Nanobody design against plant nuclear transport factor 2

The target is nuclear transport factor 2 from a flowering plant (Mesangiospermae), and the sequence used may represent one domain of it. The site combines a face of the N-terminal helix with nearby strands and glycine-rich loops.

Target sequence: MDADAVAKAFVEHYYRTFDTNRPALVSLYQDGSMLTFEGQQFLGAAAIAGKLGSLPFAQCHHDINTVDCQPSGPQGGMLVFVSGSLRTGPDEHPLKFSQMFQLLPAGGNFYVQNDMFRLNYG

Starting binder, a 123-residue nanobody: QVQLQESGGGLVQAGGSLRLSCTTSGFTSKYGWLSWFRQAPGEEREFVGAINTATGFTDYADSVKGRFTISRDNAKNTFYLQMNSLKTEDTAVYYCAAKDSVAGSYETDIVYWGQGTQVTVSS

Co-folded model of the target and the binder:
Amino acid sequence: MDADAVAKAFVEHYYRTFDTNRPALVSLYQDGSMLTFEGQQFLGAAAIAGKLGSLPFAQCHHDINTVDCQPSGPQGGMLVFVSGSLRTGPDEHPLKFSQMFQLLPAGGNFYVQNDMFRLNYG
Amino acid sequence: QVQLQESGGGLVQAGGSLRLSCTTSGFTSKYGWLSWFRQAPGEEREFVGAINTATGFTDYADSVKGRFTISRDNAKNTFYLQMNSLKTEDTAVYYCAAKDSVAGSYETDIVYWGQGTQVTVSS
Repeated sequence: MDADAVAKAFVEHYYRTFDTNRPALVSLYQDGSMLTFEGQQFLGAAAIAGKLGSLPFAQCHHDINTVDCQPSGPQGGMLVFVSGSLRTGPDEHPLKFSQMFQLLPAGGNFYVQNDMFRLNYG
Repeated sequence: QVQLQESGGGLVQAGGSLRLSCTTSGFTSKYGWLSWFRQAPGEEREFVGAINTATGFTDYADSVKGRFTISRDNAKNTFYLQMNSLKTEDTAVYYCAAKDSVAGSYETDIVYWGQGTQVTVSS
């Protein structure tokens, strides 16, 4: 199984979309999806997209350091664990972060069932 | 340049079987999806089934589960839809599609479509 290739392709797509067309991220989530962002929970694609759109990032750029992947259950799902750094503007210092995605297959597509994001403070 | 071409459509009696082929050229993604959709007159195009190019995972619409099977021959750059126990409601134009993205939607992502092949199931 070439899970690492799928995980890398998803991560590239996700953060490019986040950095260049954040409202389009809504298409990656469904009504049953959950985001935990720095300890706060958001349920459903609309609530998740609203939270991501409200983030005070003038210009956003993610630099990805690591991507780990393993199967998530017997139904073709995947866990994807990401570490990297993120700049919220051209003169801002990078902030380290970790993010976990659970991808599930549906309708010839993967979607994000669970999403957990943390800034990593030393 | 990515191109998809369906073949194998035709007229078949209810309860019969038919195998569709989709030959791809220029599509080299190891992470994308190869899929089948269908469209009956006056209806929207609906998902039939798909295979993930990296994992081999297959997924099907509820209306065809147990009757339709997707398979792939990488040496021929071809994937197939084997349709068994056909019903008159399976009558439609069948389209193959290739989506390079692992996630997103068929409406917002770049998707390559074939021209379609007619399947007609008579009673």

All structures and outcomes described here are computed predictions, and none comes from an experiment. Numbering runs sequentially along each chain and follows no antibody scheme.

On the target, the helix presents Ala5, Val6, Ala9, Phe10 and His13, beside a hairpin running from Pro105 through Ala106, Gly107, Gly108 and Asn109 to Phe110. Every mutation is in the binder. Each design is made from and compared with the current lead, the best design so far, which at first is the starting nanobody.

1. What happens when Thr55Ser in CDR2 is paired with Tyr106Leu in CDR3? Result: The design ranks worse and is set aside. In the starting binder, Thr55 rests against target Met1, while Tyr106 lies on target Gly108 and hydrogen-bonds to its backbone. A leucine side chain cannot make that bond, which may matter, but the variant has no reliable pose and the two mutations cannot be judged separately.

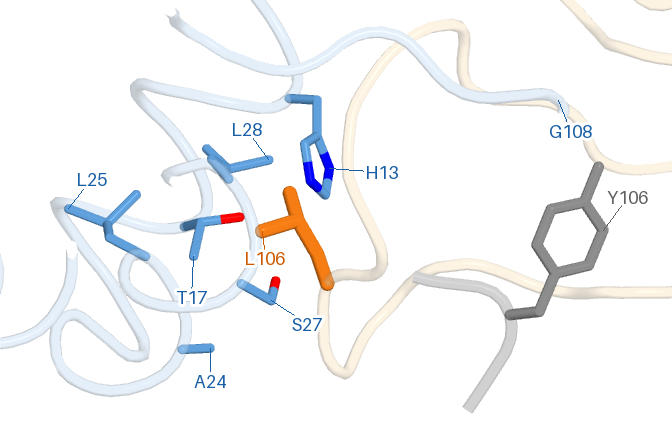
Tyr106Leu is overlaid on the earlier pose near target His13, Ser27, Leu28 and Gly108, with the old side chain gray, the new one orange and target residues blue. Only one of the repeated predictions is pictured each time, with dashes for its possible hydrogen bonds; only those that persist from model to model count as bonds in the text.

2. How does Tyr31Lys in CDR1 fare? Result: It is predicted to stabilize the complex and becomes the current lead. The binder's tyrosine touches target Ala5 and Ala9, whereas lysine touches Val6 and Ala9. Its flexible hydrocarbon stem may fit these small nonpolar helix residues better than a broad ring does.

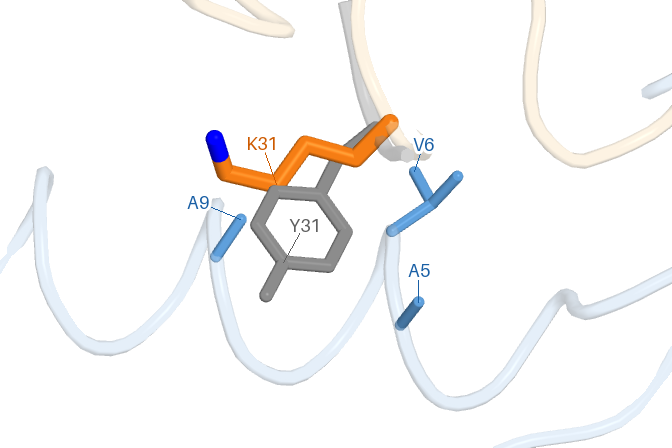
Tyr31Lys is shown with target Ala5, Val6 and Ala9.

3. What does Asn52Leu in CDR2 do? Result: It ranks far worse, and Asn52 stays. The binder's asparagine only grazes target Val6 and Phe110. Leucine might seem suited to such nonpolar neighbors, but the variant cannot be placed with confidence, so contacts do not explain the loss.

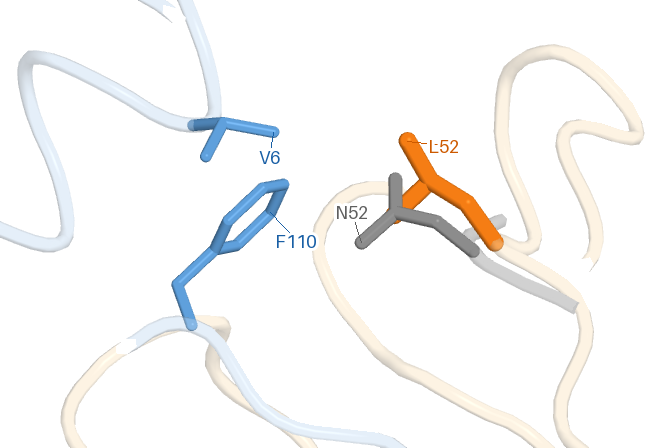
Asn52Leu is overlaid on the earlier pose beside target Val6 and Phe110.

4. What follows from combining Lys31Thr in CDR1 with Tyr106Trp in CDR3? Result: The pair ranks better, and both mutations enter the current lead. Binder Thr31 keeps lysine's contacts with target Val6 and Ala9 and adds Ala5. Binder Trp106 preserves the packing and backbone hydrogen bond at target Gly108 and adds a bond to the Gly107 backbone, although binder Phe47 loses contact with Gly108. Glycines leave their backbone exposed, which plausibly suits a flat ring bearing a hydrogen-bond donor. Either mutation, or both, could account for the gain.

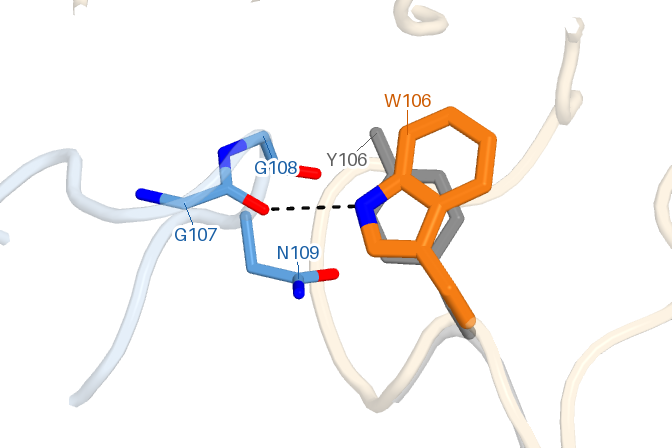
Tyr106Trp is shown with target Gly107, Gly108 and Asn109.

5. How do Asp59Asn in CDR2 and Gly104Glu in CDR3 affect the complex? Result: Together they are predicted to destabilize it greatly, and neither is kept. Binder Asn59 retains aspartate's bond to the target Gly107 backbone, adds one to Gly108 and touches Pro105 and Ala106. Binder Glu104 reaches target His13 but loses glycine's backbone bond to Asn109. Among other shifts, binder Phe57 leaves target Gln75 and Pro105. These losses may outweigh the gains, though neither mutation is tested alone.

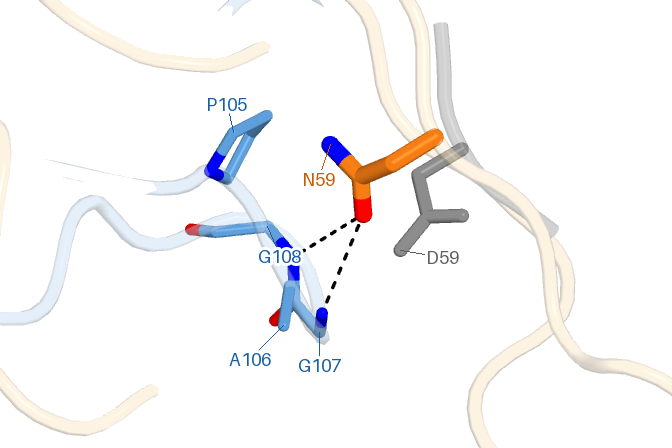
Asp59Asn appears beside target Pro105, Ala106, Gly107 and Gly108.

6. Where does Asp59Phe rank? Result: Far worse than the current lead, which stands. Binder Asp59 hydrogen-bonds to the target Gly107 backbone, something a phenyl ring cannot do. Trading that polar contact for bulk is a plausible cause, but the variant's pose is too uncertain to confirm it.

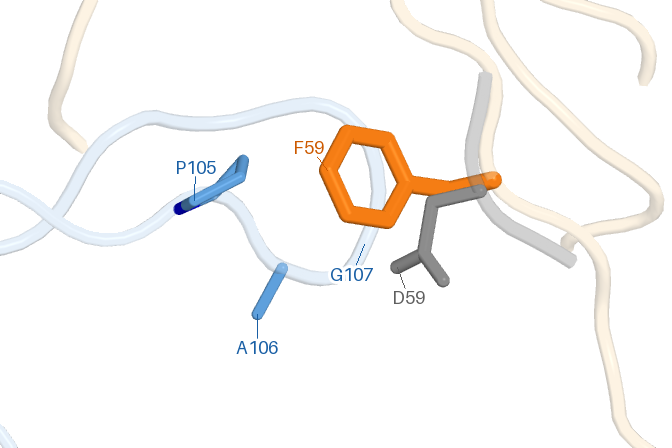
Asp59Phe is shown with target Pro105, Ala106 and Gly107.

7. What is the effect of Ala103Leu in CDR3? Result: It is predicted to destabilize the complex severely and is dropped. The binder's alanine touches only target Phe10, while leucine also reaches His13, Leu28 and Phe110. However, binder Val102 loses target Ala9 and Phe10, and binder Trp106 loses its bond to target Gly108, even as binder Trp33 gains one. The larger side chain probably pushes its own loop out of position.

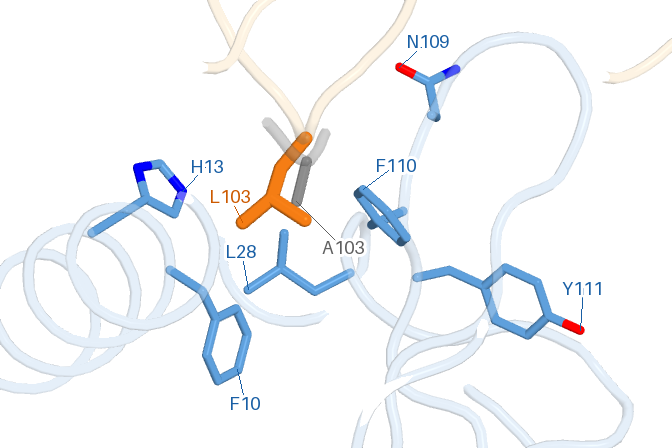
Ala103Leu appears among target Phe10, His13, Leu28 and Phe110.

8. How does a design with Trp33Ile in CDR1 and Asn52Tyr in CDR2 compare? Result: It ranks far worse, leaving the current lead in place. Binder Trp33 spans target Pro105, Gly108, Asn109 and Phe110, of which isoleucine keeps only Gly108. Binder Tyr52, unlike the marginal asparagine, covers that patch and hydrogen-bonds to the hairpin backbone. Meanwhile, binder Thr31 loses target Ala9, and binder Gly104 loses its bond to target Asn109. A ring supplied from another position apparently cannot substitute for the original arrangement.

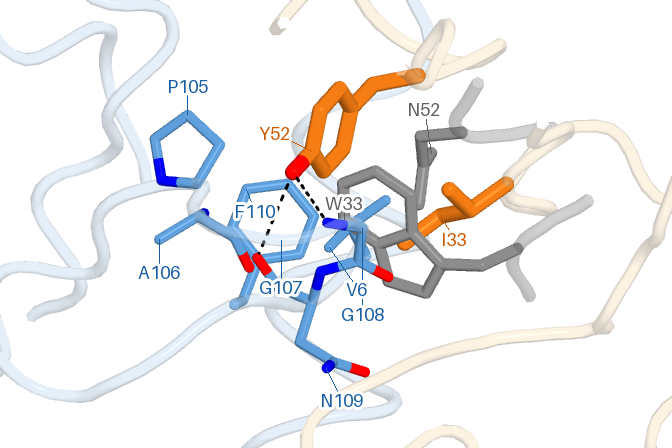
Trp33Ile and Asn52Tyr are shown with target Val6 and Pro105 through Phe110.

9. What does Trp106Leu do on its own? Result: The mutation is predicted to destabilize the complex greatly, so Trp106 remains. The binder's tryptophan lies on target Gly108 and bonds to the backbone of Gly107 and Gly108, whereas leucine makes no consistent target contact. Hydrophobicity alone seems insufficient here.

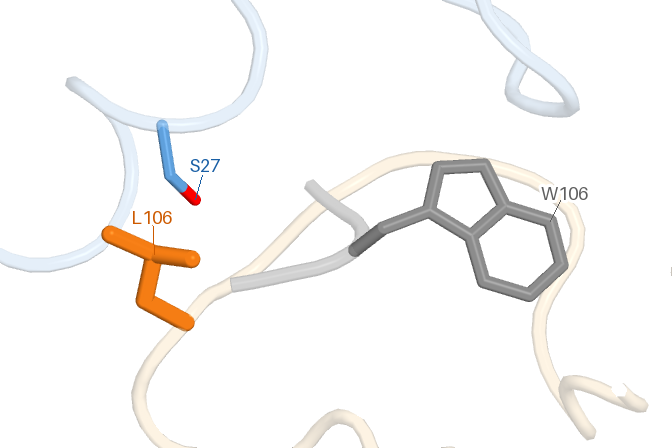
Trp106Leu appears near target Ser27, with the earlier binder overlaid on the new pose.

10. How does Trp33Thr fare? Result: This design ranks far worse and is discarded. Threonine is probably too small to replace the binder's indole ring across target Pro105, Gly108, Asn109 and Phe110, although no dependable pose shows what it does instead.

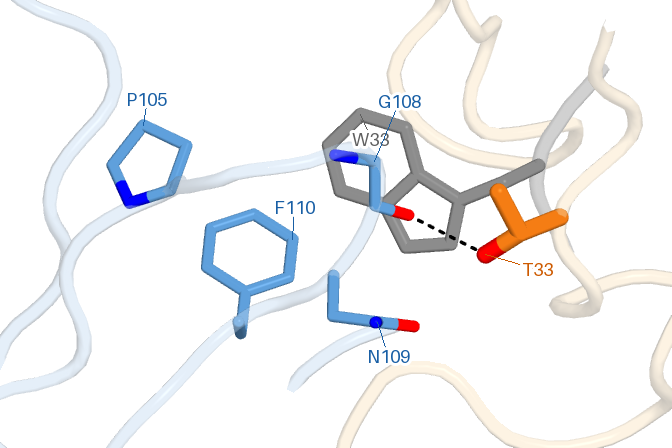
Trp33Thr is shown with target Pro105, Gly108, Asn109 and Phe110.

11. What comes of Ala54Val in CDR2? Result: A large destabilization is predicted, and alanine is retained. Binder Ala54 just brushes target Asp2 and Val6. Valine sits against both, and binder Lys99 gains a bond to the target Gly108 backbone. These added contacts do not explain the drop, though a branched nonpolar group may be awkward beside the target's charged Asp2.

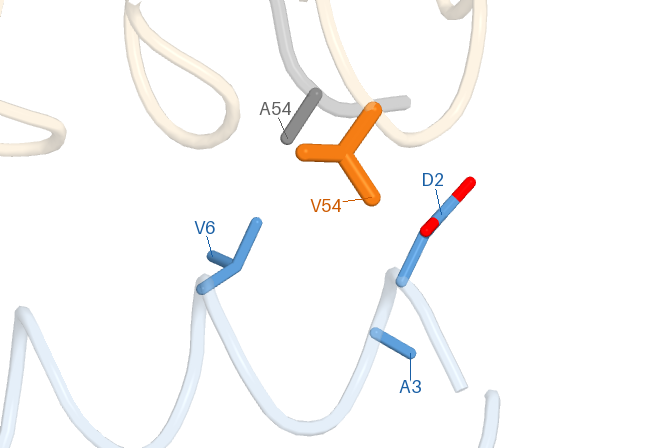
Ala54Val appears beside target Asp2, Ala3 and Val6.

12. Where does Ala103Val rank? Result: It ranks worse and is not carried forward. Like leucine, valine extends the binder's contact from target Phe10 to His13, Leu28 and Phe110, and here binder Lys99 gains a bond to the target Gly108 backbone. The penalty is milder than with the larger leucine, suggesting that space at this position is limited.

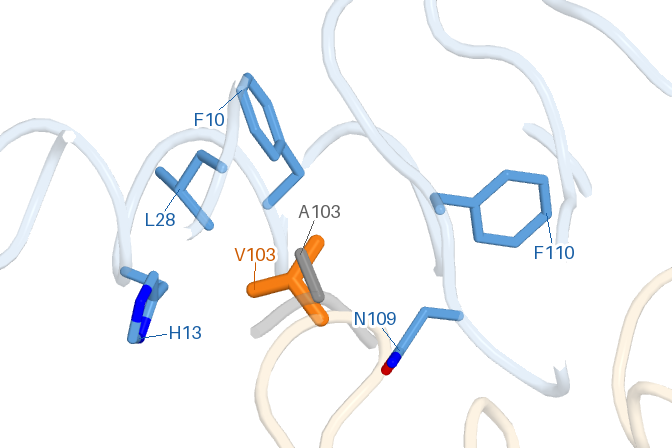
Ala103Val appears among target Phe10, His13, Leu28 and Phe110.

13. What happens with Ala54Gly? Result: The ranking is about the same, so the current lead stays. In place of alanine's faint contacts, binder Gly54 forms a backbone-to-backbone hydrogen bond with target Asp2. Binder Phe47, Asn52 and Thr55 gain contacts with target Gly108, Phe110 and Ala3, respectively, while binder Phe57 loses target Gln75 and Pro105. The changes may roughly cancel.

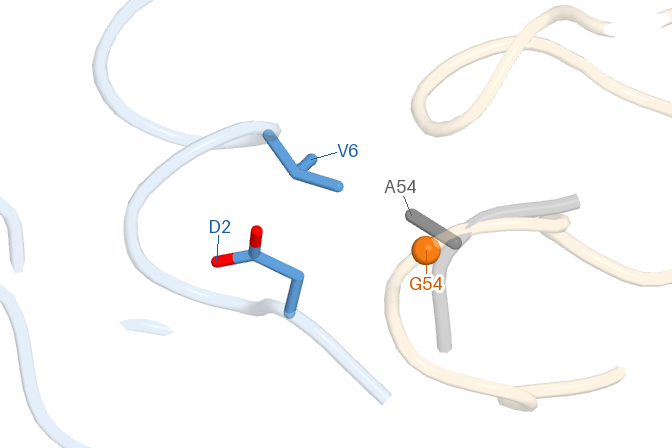
Ala54Gly is shown with target Asp2 and Val6.

14. How do Thr31Val and Gly104Ser perform together? Result: They rank far worse, and both are dropped. In the current lead, Thr31 lies against target Ala5, Val6 and Ala9, and the binder's Gly104 backbone bonds to target Asn109. Valine removes a hydroxyl, and serine may restrict the shape of CDR3. With two mutations and no trustworthy pose, the cause remains open.

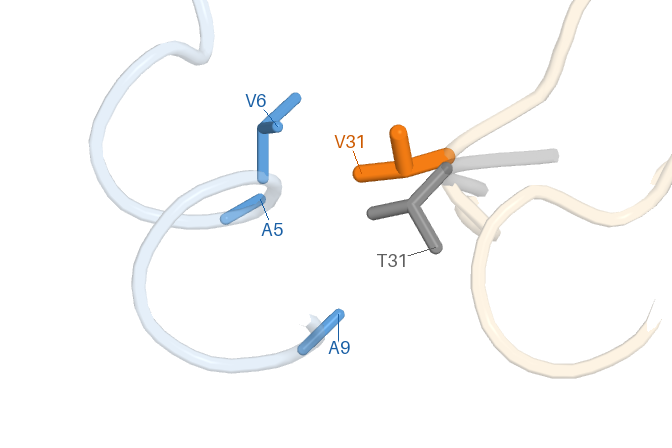
Thr31Val appears beside target Ala5, Val6 and Ala9.

15. What is the effect of Phe57Val in CDR2? Result: It is predicted to stabilize the complex, and this design becomes the current lead. Valine gives up phenylalanine's contact with target Gln75 but keeps Gly76 and Pro105. Binder Phe47 now meets target Gly108, binder Asn52 meets target Phe110, and binder Thr55 meets target Ala3. A smaller side chain may let CDR2 and the adjoining framework settle closer.

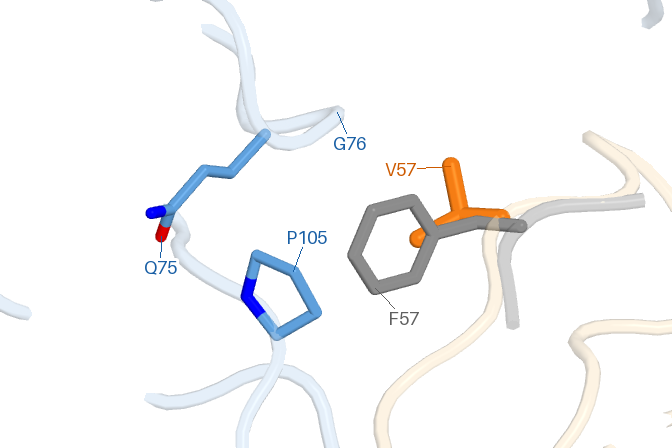
Phe57Val is shown with target Gln75, Gly76 and Pro105.

16. How does Gly104Gln compare? Result: It ranks worse, so glycine stays. Binder Gln104 keeps the backbone bond to target Asn109, adds one to His13 and touches Ser27. Binder Trp106, however, leaves target Gly107 and Gly108 for Thr17, Asn21 and Ala24. Losing that hold on the hairpin probably costs more than the new contacts return.

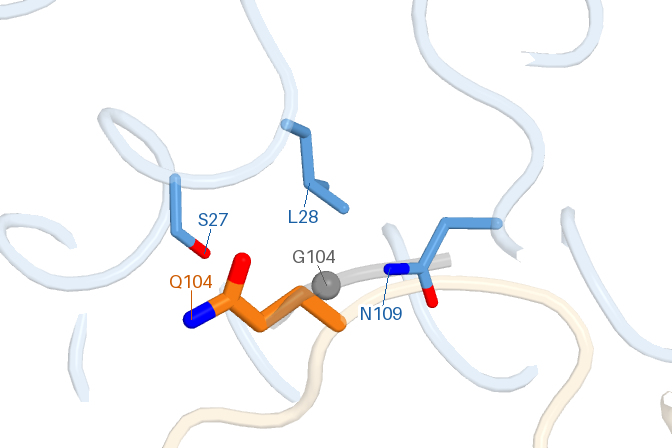
Gly104Gln appears near target Ser27, Leu28 and Asn109.

17. What does Val57Thr do? Result: Predicted stability is essentially unchanged, and valine is kept. Both binder side chains rest on target Gly76 and Pro105. They have similar branched shapes, so size seems to matter more than polarity here.

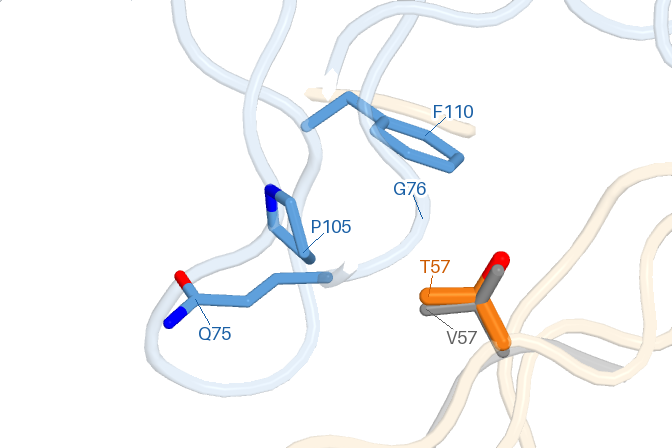
Val57Thr is shown with target Gln75, Gly76, Pro105 and Phe110.

18. Where does Trp33Leu rank? Result: Far worse, and the current lead is retained. Binder Trp33 covers target Gly108, Asn109 and Phe110, while the leucine variant cannot be positioned reliably. As with isoleucine and threonine, the likely shortcoming is the absence of a broad, flat ring.

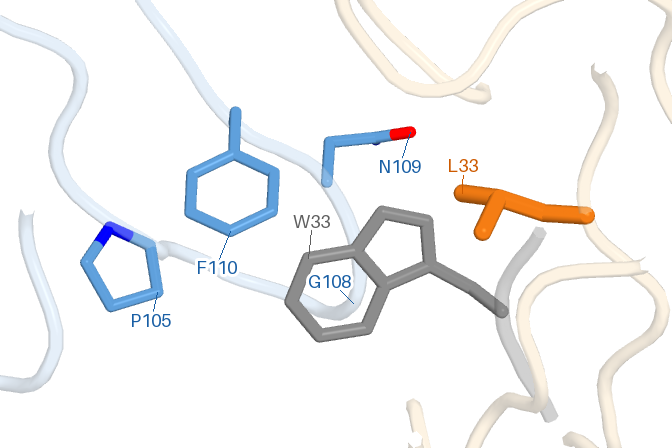
Trp33Leu appears beside target Pro105, Gly108, Asn109 and Phe110.

The best design overall is design 15, which carries Tyr31Thr, Phe57Val and Tyr106Trp relative to the start. It ranks far better than the starting nanobody, and its interface is predicted with confidence.

Final sequence: QVQLQESGGGLVQAGGSLRLSCTTSGFTSKTGWLSWFRQAPGEEREFVGAINTATGVTDYADSVKGRFTISRDNAKNTFYLQMNSLKTEDTAVYYCAAKDSVAGSWETDIVYWGQGTQVTVSS

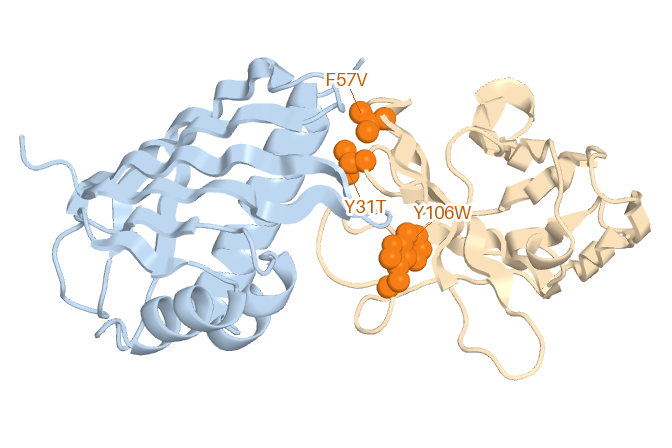
The whole final complex is shown with the target pale blue, the binder pale orange and the side chains that differ from the start as orange spheres.

Against this target, the predictions favor a binder that holds the hairpin with flat rings and hydrogen bonds. Binder Trp33 covers target Gly108 through Phe110, while binder Trp106 and Phe47 meet the glycine turn. Polar side chains complete the hold, with binder Asp59 bonding to the target Gly107 backbone and binder Lys99 to target Asn109. The binder's backbone contributes too, at Val102 with target Phe110 and at Gly104 with target Asn109.

Elsewhere, the predictions favor compact binder residues: Thr31, Val102 and Ala103 against the target helix, alanine or glycine at 54 beside target Asp2, and valine or threonine at 57 against target Gly76 and Pro105. They disfavor replacing either interface tryptophan with a smaller nonaromatic residue, putting bulky hydrophobic groups at binder positions 52 or 59, and enlarging positions 54, 103 or 104, even when doing so adds contacts.